# Fitting an antibody to a Proteus fimbrial assembly protein

The target is a fimbrial assembly protein from Proteus, or possibly one domain of it: MYQVNYLPWRSSFISKKAQNWLYQTLSLIVISIITCGYYTYHLAKKSHLLTTLQRQYQYQEALLTQHIAERHQEKERTELDYQHYWLHYQNWYRYLRYITFFQSIETCLPTTGWISQFSEMDNKLSLHLILPYEQSLLLMSYFYHHPMLSVLKLNTLQKSVTQPAHTELFFNGDWDTDNDKKTDNKRRERQEEGNSDE

The starting binder is an antibody Fv: VH: QVQLVQSGAEVKKPGSSVKVSCKASGGSFSDPGNYISWVRQAPGQGLEWMGGILPYFDWTNYAQKFQGRVTITADESTSTAYMELSSLRSEDTAVYYCARQFALKPADVWGQGTTVTVSS VL: DIQMTQSPSSVSTSVGDRVTITCRASQDIDYYLAWYQQKPGKAPKLLIYDATNLKSGVPSRFSGSGSGTDFTLTISTLQPEDFATYYCQQNVTLTFTFGGGTKVDIK

Predicted structure:
């Protein structure tokens, strides 16, 4: 004897109640998904910013660590043969130039600014900086008058659309033409000193 | 108060060049943020940015449309900027303005305009 | 170069009306947009900077809004002295560009 407790009318009544409950649960699920999506989107943006800042910190930390290691190695090499020291002098000169270069940039870079990219190929430099707008003009002036950093010429100045109240500076440089720029900077610096005294 | 005074009106033939001056009075080009822009306006037409200069840095920038025809220079000792437009055509007939912008800020001081007429 | 598209190109209206002018950038310029007013035979005059900030001495009937690529200049209650041509300009880069202009005329 089969039970007929599963007739269409009972199934329809239960389905109607389940349909209403399903609509309520689907609404909550959709809201939850939207909320999670919004939260994960904001977390992804924060994560990207943190990753960029961590990359900058690691880059600066790597430069300092490398500098200390090279200084320590240099001391050990003073015990080496003069002929061996003389052969490596040219390599040390190129290396020390970049150490001095980045130390000079770090000195003028505000705490709210950072290097977003640096590259060098065949004595041609590319430097990208991000810093607050107010400090960008001061940094540009400092580079322009600096004995070493004046090799960097402004390519582009633009406002950042991703960092509020920040400016992106794009510099290009060429070590091979540095002497001509030093002459021009000295002329411009004398004119500027005369004007600023007025 | 910075004031910009431009050179007088000019009439030029097609194929020639024109050099318009813009003198800053009451200020100087020794401020690193001074950016002198050149903007033209043909009769009954809108404003068209041509290029600009940061005189402190001797750094120039040109609109793509005018690249190769326009040359912008500045003389810090006289606080004067120059715009030279070569290979003039009849469609270059316009009023040419210089404007001071402090770096990436909007233009806060404008010259009176220089009318350049190109006709045969 | 960043291109700026203004609309409408002209509007005929009456004193006391509300006028709305739009400006669209070819790429995201955040809020780095300025509005200028130009009367015939005169150099342009800055009204609004950074999309929403009124320049000192500009009447409060002028307002700006928008960010990203879409911007709006609004004159809430048009006055007789407001009949002029209005331009937008992006100032994200030192390669500035202007909108095509919007002439506000008496109806």
């Amino acid at each position: 004897m089969y039970q007929v407790n599963y007739l269409p009318w009972r199934s329809s009544f239960i389905s109607k109640k389940a349909q209403n409950w399903l609509y309520q649960t689907l609404s909550l699920i959709v809201i939850s998904i939207i909320t999670c999506g919004y939260y994960t989107y904001h977390l992804a943006k924060k994560s990207h910013l943190l990753t960029t800042l961590q990359r900058q910190y690691q880059y600066q930390e790597a430069l300092l660590t490398q500098h200390i290691a090279e200084r320590h190695q240099e001391k050990e090499r003073t015990e080496l043969d003069y002929q061996h020291y003389w052969l490596h002098y040219q390599n040390w000169y190129r290396y020390l130039r970049y150490i001095t270069f980045f130390q000079s940039i770090e000195t003028c870079l505000p705490t709210t600014g950072w290097i977003s990219q640096f590259s060098e190929m065949d004595n041609k430099l590319s430097l990208h900086l991000i810093l607050p707008y107010e400090q960008s003009l001061l940094l540009m002036s400092y580079f322009y008058h600096h004995p070493m950093l004046s090799v960097l010429k402004l390519n582009t100045l633009q406002k950042s659309v991703t960092q509020p109240a920040h400016t992106e500076l794009f510099f290009n440089g060429d070590w091979d033409t540095d002497n001509d720029k030093k002459t021009d900077n000295k002329r411009r610096e004398r004119q500027e000193e005369g004007n600023s005294d007025e | 108060q910075v004031q910009l005074v431009q050179s007088g009106a000019e009439v030029k033939k097609p194929g020639s060049s024109v050099k318009v001056s813009c003198k800053a009075s009451g200020g100087s080009f020794s401020d690193p943020g001074n950016y002198i822009s050149w903007v033209r306006q043909a009769p009954g037409q809108g404003l068209e940015w041509m290029g600009g200069i940061l005189p402190y840095f001797d750094w120039t920038n040109y609109a793509q449309k005018f690249q190769g025809r326009v040359t912008i220079t500045a003389d810090e000792s006289t606080s004067t900027a120059y715009m030279e437009l070569s290979s003039l055509r009849s469609e270059d007939t316009a009023v040419y303005y210089c404007a001071r912008q402090f770096a990436l800020k909007p233009a806060d001081v404008w010259g009176q305009g220089t009318t350049v007429t190109v006709s045969s | 170069d960043i291109q700026m598209t203004q609309s409408p190109s002209s509007v005929s209206t009456s004193v006391g009306d509300r006028v709305t002018i739009t400006c669209r950038a070819s790429q995201d310029i955040d809020y780095y947009l300025a509005w200028y007013q130009q009367k015939p035979g005169k150099a342009p005059k800055l009204l609004i900077y950074d999309a929403t900030n009124l320049k000192s001495g500009v009447p409060s009937r002028f307002s700006g809004s928008g960010s990203g690529t879409d911007f709006t200049l609004t004159i809430s209650t048009l006055q007789p002295e407001d009949f002029a041509t209005y331009y937008c300009q992006q100032n994200v880069t030192l390669t500035f560009t202007f909108g095509g202009g919007t002439k506000v005329d008496i109806k």

The site has a helical part, with Y133, L137, M140, S141, Y144 and H145, and a strand running from L154 to K159. The loop residues S160, V161 and A165, along with the strand residue T167, complete it. At the start, the antibody's CDR-H2 meets the helical surface and L154, CDR-H3 reaches from Y133 to the strand, and the light chain follows the strand out to V161.

Binder residues carry the prefix H: or L: for the heavy or light chain, and target residues carry none. Numbering is sequential along each chain. No experiment stands behind any of this, as every structure and binding outcome is a computed prediction.

## 1. H:Q101G

In your view, is H:Q101G a gain or a loss for binding? It is a predicted gain, and the change is carried forward.

Position 101 lies in CDR-H3, and neither glutamine nor glycine holds a lasting contact with the target, so the contacts do not explain the result. Glycine allows backbone angles that other residues resist, which may help the loop settle.

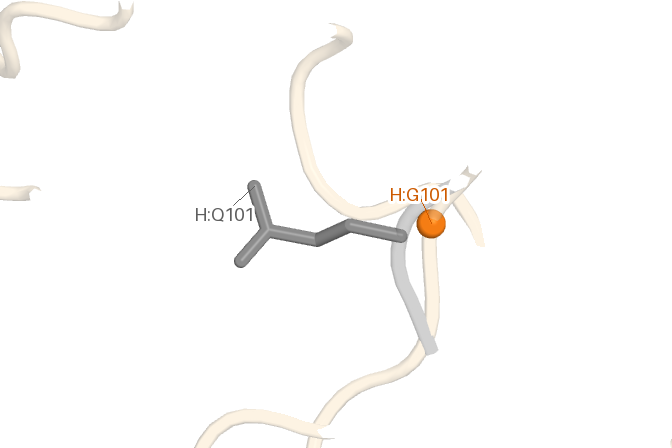
H:Q101G, with no target residue near enough to draw; close-ups show the old side chain in gray, the new one in orange and target residues in blue. These views use one predicted model apiece and draw its polar contacts as dashes; the description keeps to bonds found in a majority of the models.

## 2. H:W59D

Would the H:W59D variant outcompete the best design so far? No, it is predicted to lose by a wide margin.

In CDR-H2, H:W59 rests against L154 and hydrogen-bonds to that residue's backbone. With aspartate, the antibody cannot be placed reliably on the target. Tryptophan offers both a broad nonpolar face and a hydrogen-bond donor, and a short, negative side chain probably replaces neither.

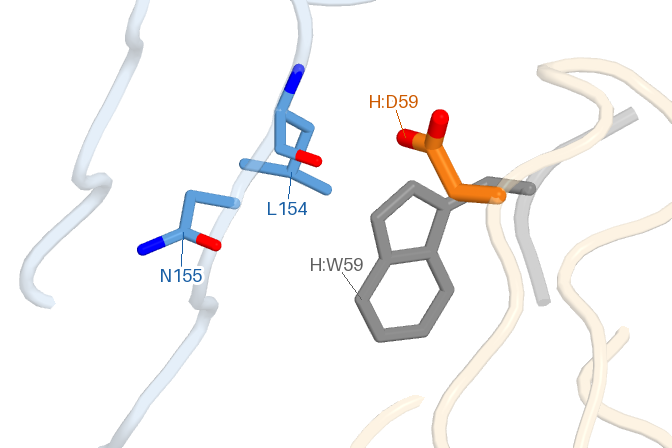
H:W59D beside target residues L154 and N155.

## 3. H:F57L

Is this binder improved by H:F57L? It appears not, as predicted binding worsens sharply.

H:F57, also in CDR-H2, lies against M140, S141 and Y144. Leucine keeps M140 and Y144 but loses S141, while neighboring H:Y56 picks up contact with H145. Being hydrophobic seems insufficient here, and the flat ring probably covers this helical surface better than a smaller, branched side chain.

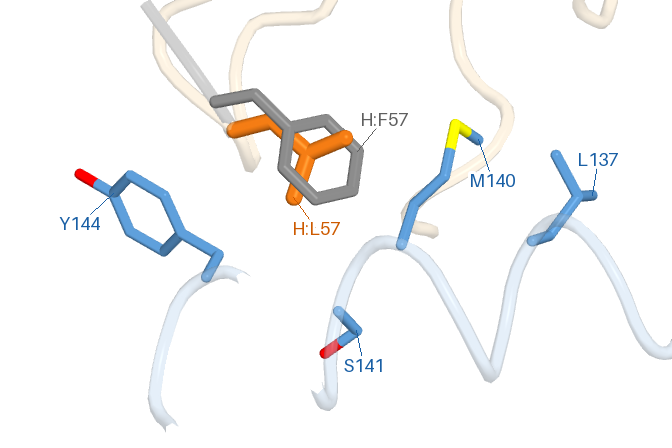
H:F57L with target residues L137, M140, S141 and Y144.

## 4. H:F57D

Is H:F57D likely to strengthen binding? No, it is expected to weaken it greatly.

The ring's contacts with M140, S141 and Y144 give way to an uncertain binding position. Aspartate is even less like phenylalanine than leucine is, and it would presumably have to shed water to sit on a largely nonpolar patch.

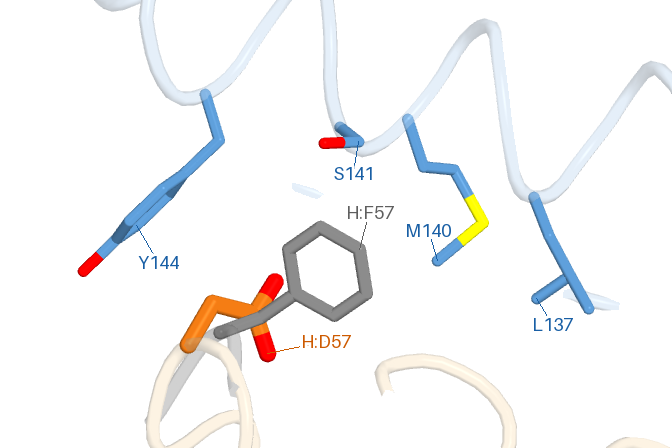
H:F57D, laid onto the earlier design's pose, with target residues L137, M140, S141 and Y144.

## 5. H:F57Y + L:Y32F

How would you expect H:F57Y + L:Y32F to compare with the best design so far? It is predicted to bind far worse.

One change adds a hydroxyl to the ring facing M140, S141 and Y144. The other removes a hydroxyl from the CDR-L1 ring that lies against K159. Both look conservative, yet no dependable arrangement of the complex emerges. The helical patch may not accommodate an extra polar group, but we cannot separate that from the light-chain change.

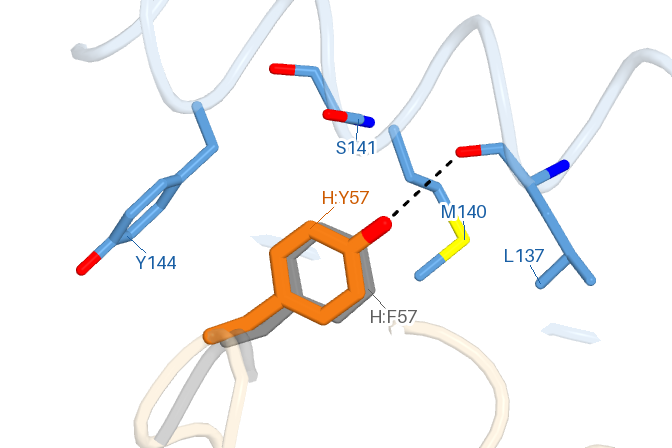
H:F57Y with target residues L137, M140, S141 and Y144.

## 6. H:L104I + L:L94W

If we introduce H:L104I + L:L94W, should we expect improvement? No, expect a steep decline in modelled binding.

H:L104 in CDR-H3 touches Y133, L157, Q158 and K159, and its backbone hydrogen-bonds to K159. L:L94 in CDR-L3 meets L157 too. After the changes, the antibody's placement is unresolved. Isoleucine branches closer to the backbone and tryptophan is much larger, so either could spoil the fit around L157.

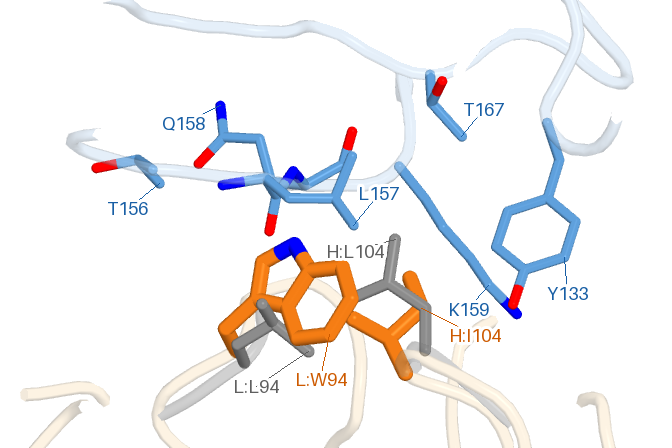
H:L104I + L:L94W, laid onto the earlier design's pose, with target residues including Y133, L157, Q158 and K159.

## 7. H:L104E + L:V92L

Would you call H:L104E + L:V92L a gain or a loss? By prediction, it is a heavy loss.

H:L104 sits between Y133 and the strand, while L:V92 in CDR-L3 touches K159 and forms a backbone-to-backbone hydrogen bond with it. The variant yields no trustworthy complex. Glutamate might look like a partner for K159, but it also puts charge beside Y133 and L157. That may be the cost, or the longer side chain at L:92 may disturb the backbone pairing.

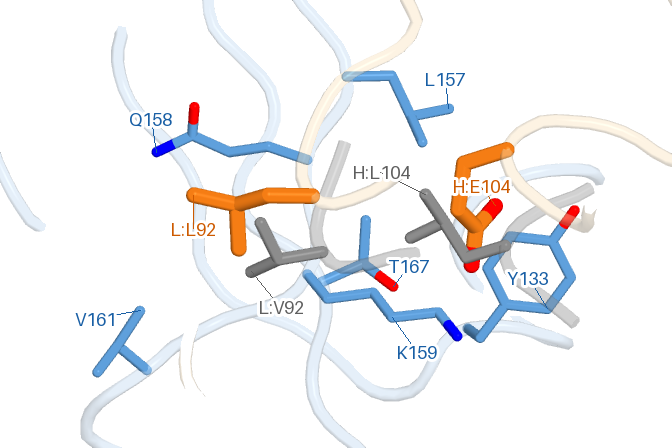
H:L104E + L:V92L with target residues including Y133, L157, K159 and V161.

## 8. H:N34V + H:K105Y

Would H:N34V + H:K105Y outcompete the best design so far? Yes, the prediction says it would, and both changes are kept.

H:K105 in CDR-H3 only grazes Y133 and E134. Tyrosine settles against Y133 and hydrogen-bonds to K159, and it also removes a positive charge near that lysine. Position 34, in CDR-H1, has no sustained target contact before or after. The tyrosine offers the more visible explanation, though the gain belongs to the pair.

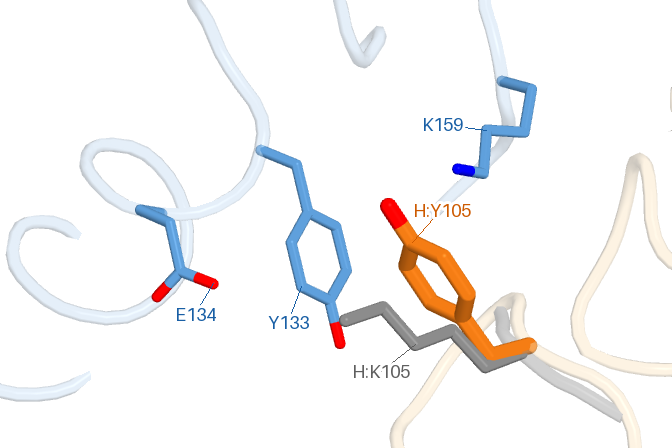
H:K105Y with target residues Y133, E134 and K159.

## 9. H:L54Y + L:Y32R

Does H:L54Y + L:Y32R improve this binder? Apparently not, since computed binding falls a long way.

H:L54 in CDR-H2 just brushes M140 and L154, and L:Y32 lies against K159. With both changed, it is unclear where the antibody sits. Arginine could repel K159, and tyrosine could be too bulky for the space at H:54. Either might account for the loss.

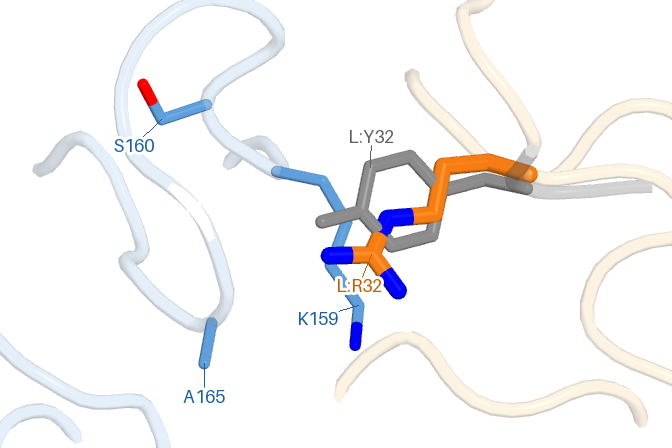
L:Y32R, laid onto the earlier design's pose, with target residues K159, S160 and A165.

## 10. H:F57K + H:A103F

Is H:F57K + H:A103F likely to bind more strongly? No, it is predicted to bind much more weakly.

Lysine replaces the ring on M140, S141 and Y144, and phenylalanine replaces a small CDR-H3 residue whose backbone hydrogen-bonds to Y133. The modelled complex becomes unreliable. Losing H:F57 could be enough, given the single changes there, so we learn little about bulk at H:103.

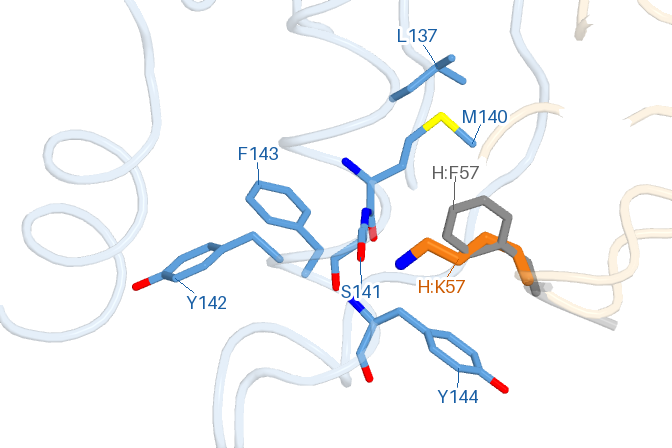
H:F57K, laid onto the earlier design's pose, with target residues including M140, S141 and Y144.

## 11. L:Y32E + L:N91E

Tell me, would you expect L:Y32E + L:N91E to tighten or loosen the antibody's hold on the target? It seems to do neither, as predicted binding is about equal, and the best design so far stands.

Glutamate at L:32 keeps tyrosine's contact with K159 and adds a salt bridge. In CDR-L3, L:N91 hardly reaches K159, whereas glutamate forms a salt bridge and a backbone hydrogen bond with it. H:L104 also gains a backbone hydrogen bond to K159, while L:T93 loses touch with Q158.

Why does all this bring no gain? Charged groups give up favorable contact with water when they pair, and neighboring glutamates repel each other. Those costs may cancel the benefit.

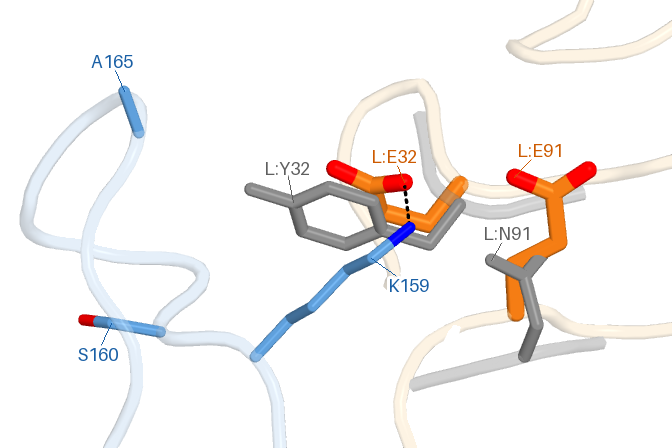
L:Y32E + L:N91E with target residues K159, S160 and A165.

## 12. H:Y56F + H:Y105R

Should we expect improvement if we introduce H:Y56F + H:Y105R? No, a decline is predicted.

H:Y56 in CDR-H2 touches S141 and hydrogen-bonds to S141 and H145. Phenylalanine lacks the hydroxyl and merely leans on H145. At H:105, arginine keeps the contact with Y133 but trades the hydrogen bond to K159 for a salt bridge with E134. Both positions lose a polar interaction, and this variant alone cannot apportion the cost.

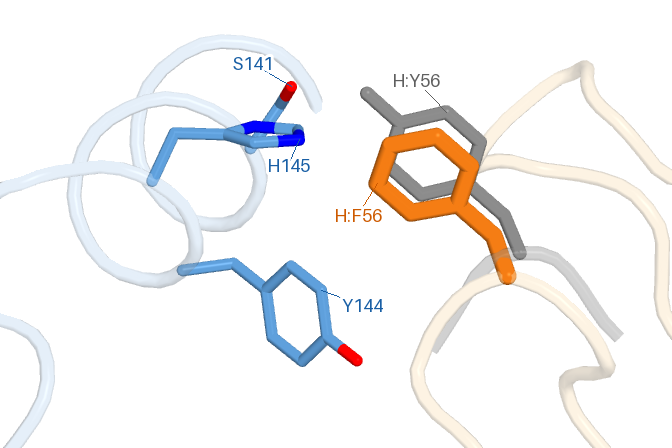
H:Y56F with target residues S141, Y144 and H145.

## 13. H:Y56F

What is your view of H:Y56F alone, a gain or a loss? It is a large predicted loss.

Again the ring rests on H145, and the hydrogen bonds to S141 and H145 disappear. Since only the hydroxyl is removed, we can infer that it matters greatly. The previous variant suffers less, which suggests that H:Y105R partly compensates there, perhaps through E134.

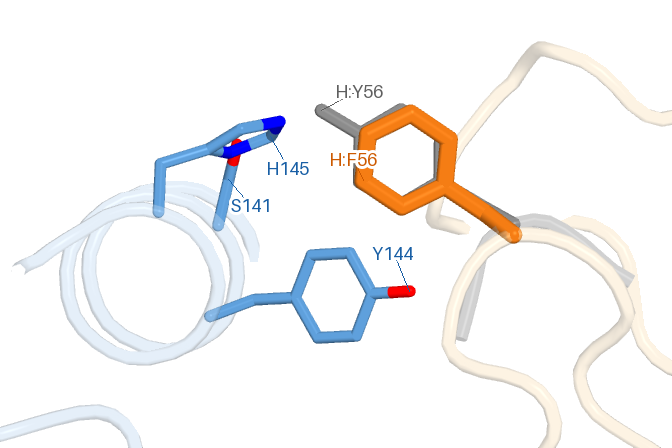
The single change H:Y56F beside target residues S141, Y144 and H145.

## 14. L:L94F

Would the L:L94F variant outcompete the best design so far? No, it is expected to fall far behind.

Leucine in CDR-L3 meets L157, but with phenylalanine the antibody has no well-defined position. Tryptophan here was also part of a large predicted loss. Together they suggest that the space beside L157 suits leucine and has little room for an aromatic ring.

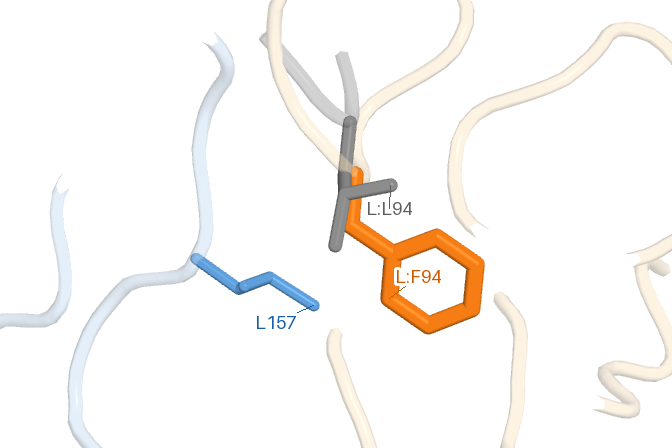
L:L94F beside target residue L157.

## 15. H:F102P + L:D30S

Is the binder improved by H:F102P + L:D30S? In the prediction it is, and both changes are carried forward.

By now H:F102 in CDR-H3 only skims Y133, and proline does the same. In CDR-L1, serine keeps aspartate's contact with V161. The new interactions appear elsewhere, as H:W59 hydrogen-bonds to the backbone of N155 and L:Y32 to that of S160. Proline may stiffen its loop, and an uncharged serine may suit the nonpolar V161 better, but neither change is tested alone.

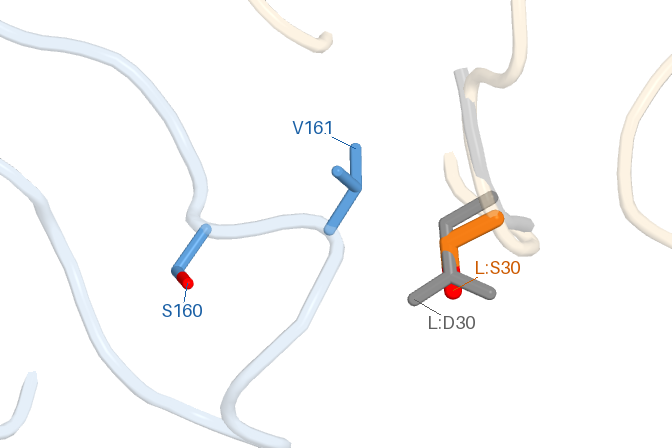
L:D30S with target residues S160 and V161.

## 16. H:Y56T + H:L104F

Is H:Y56T + H:L104F likely to strengthen binding? No, predicted binding is far weaker.

Threonine has a hydroxyl but seems too short to use it as tyrosine does. It loses S141 and H145 and only brushes Y144. Phenylalanine at H:104 keeps Y133, L157 and K159, exchanges Q158 for T167, and gains a backbone hydrogen bond to K159. Meanwhile H:Y105 loses both its hydrogen bond and its close contact with K159. The loss at H:56 may be sufficient, though the larger ring could also be displacing its neighbor.

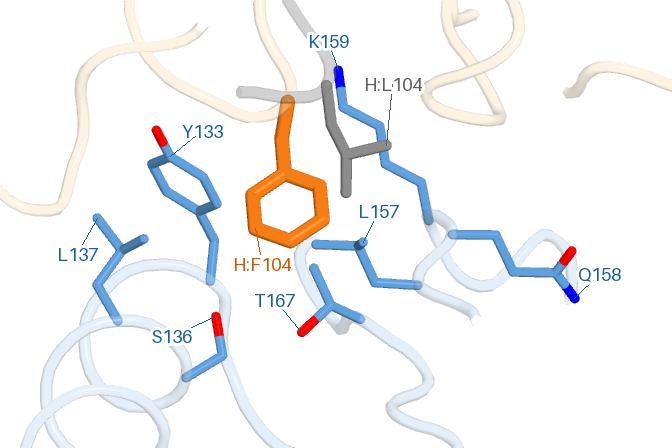
H:L104F with target residues including Y133, L157, Q158, K159 and T167.

## What this target wants

The best design overall is variant 15, which combines H:N34V + H:Q101G + H:F102P + H:K105Y + L:D30S. It is predicted to bind far better than the start, with a confidently modelled interface.

Its sequence is: VH: QVQLVQSGAEVKKPGSSVKVSCKASGGSFSDPGVYISWVRQAPGQGLEWMGGILPYFDWTNYAQKFQGRVTITADESTSTAYMELSSLRSEDTAVYYCARGPALYPADVWGQGTTVTVSS VL: DIQMTQSPSSVSTSVGDRVTITCRASQDISYYLAWYQQKPGKAPKLLIYDATNLKSGVPSRFSGSGSGTDFTLTISTLQPEDFATYYCQQNVTLTFTFGGGTKVDIK

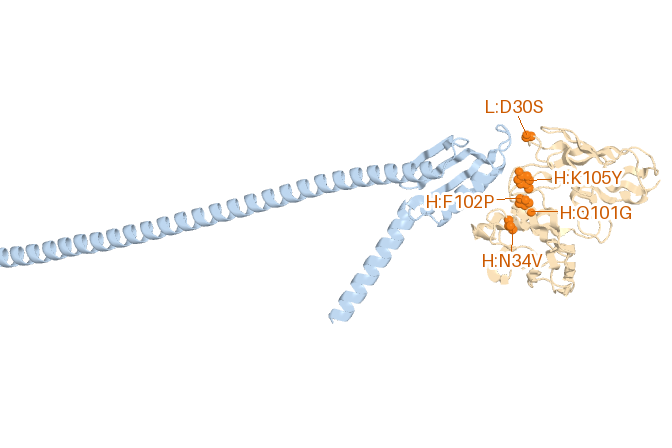
The whole final complex, with the target in pale blue, the binder in pale orange and the side chains that differ from the start as orange spheres.

In CDR-H2, the predictions favor a particular aromatic residue for each job. H:56 needs a tyrosine whose hydroxyl reaches S141 and H145. H:57 needs a phenylalanine across M140, S141 and Y144, and H:59 a tryptophan that covers L154 and N155 and bonds to their backbone.

Around Y133 and the strand, they favor leucine at L:94 against L157 and, on evidence from paired changes only, leucine at H:104. K159 is held by H:Y105, L:Y32 and the backbone of L:V92, while the backbone of H:A103 bonds to Y133. Glycine at H:101 is predicted to help without a lasting target contact, and H:V34, H:P102 and L:S30 are supported as members of pairs.

The predictions argue against aspartate at H:57 or H:59, against removing the hydroxyl at H:56, and against aromatic bulk at L:94. Surrounding K159 with acidic residues brings no computed advantage. What they favor is a close fit of shape, with neutral hydrogen-bonding groups placed where the target can meet them.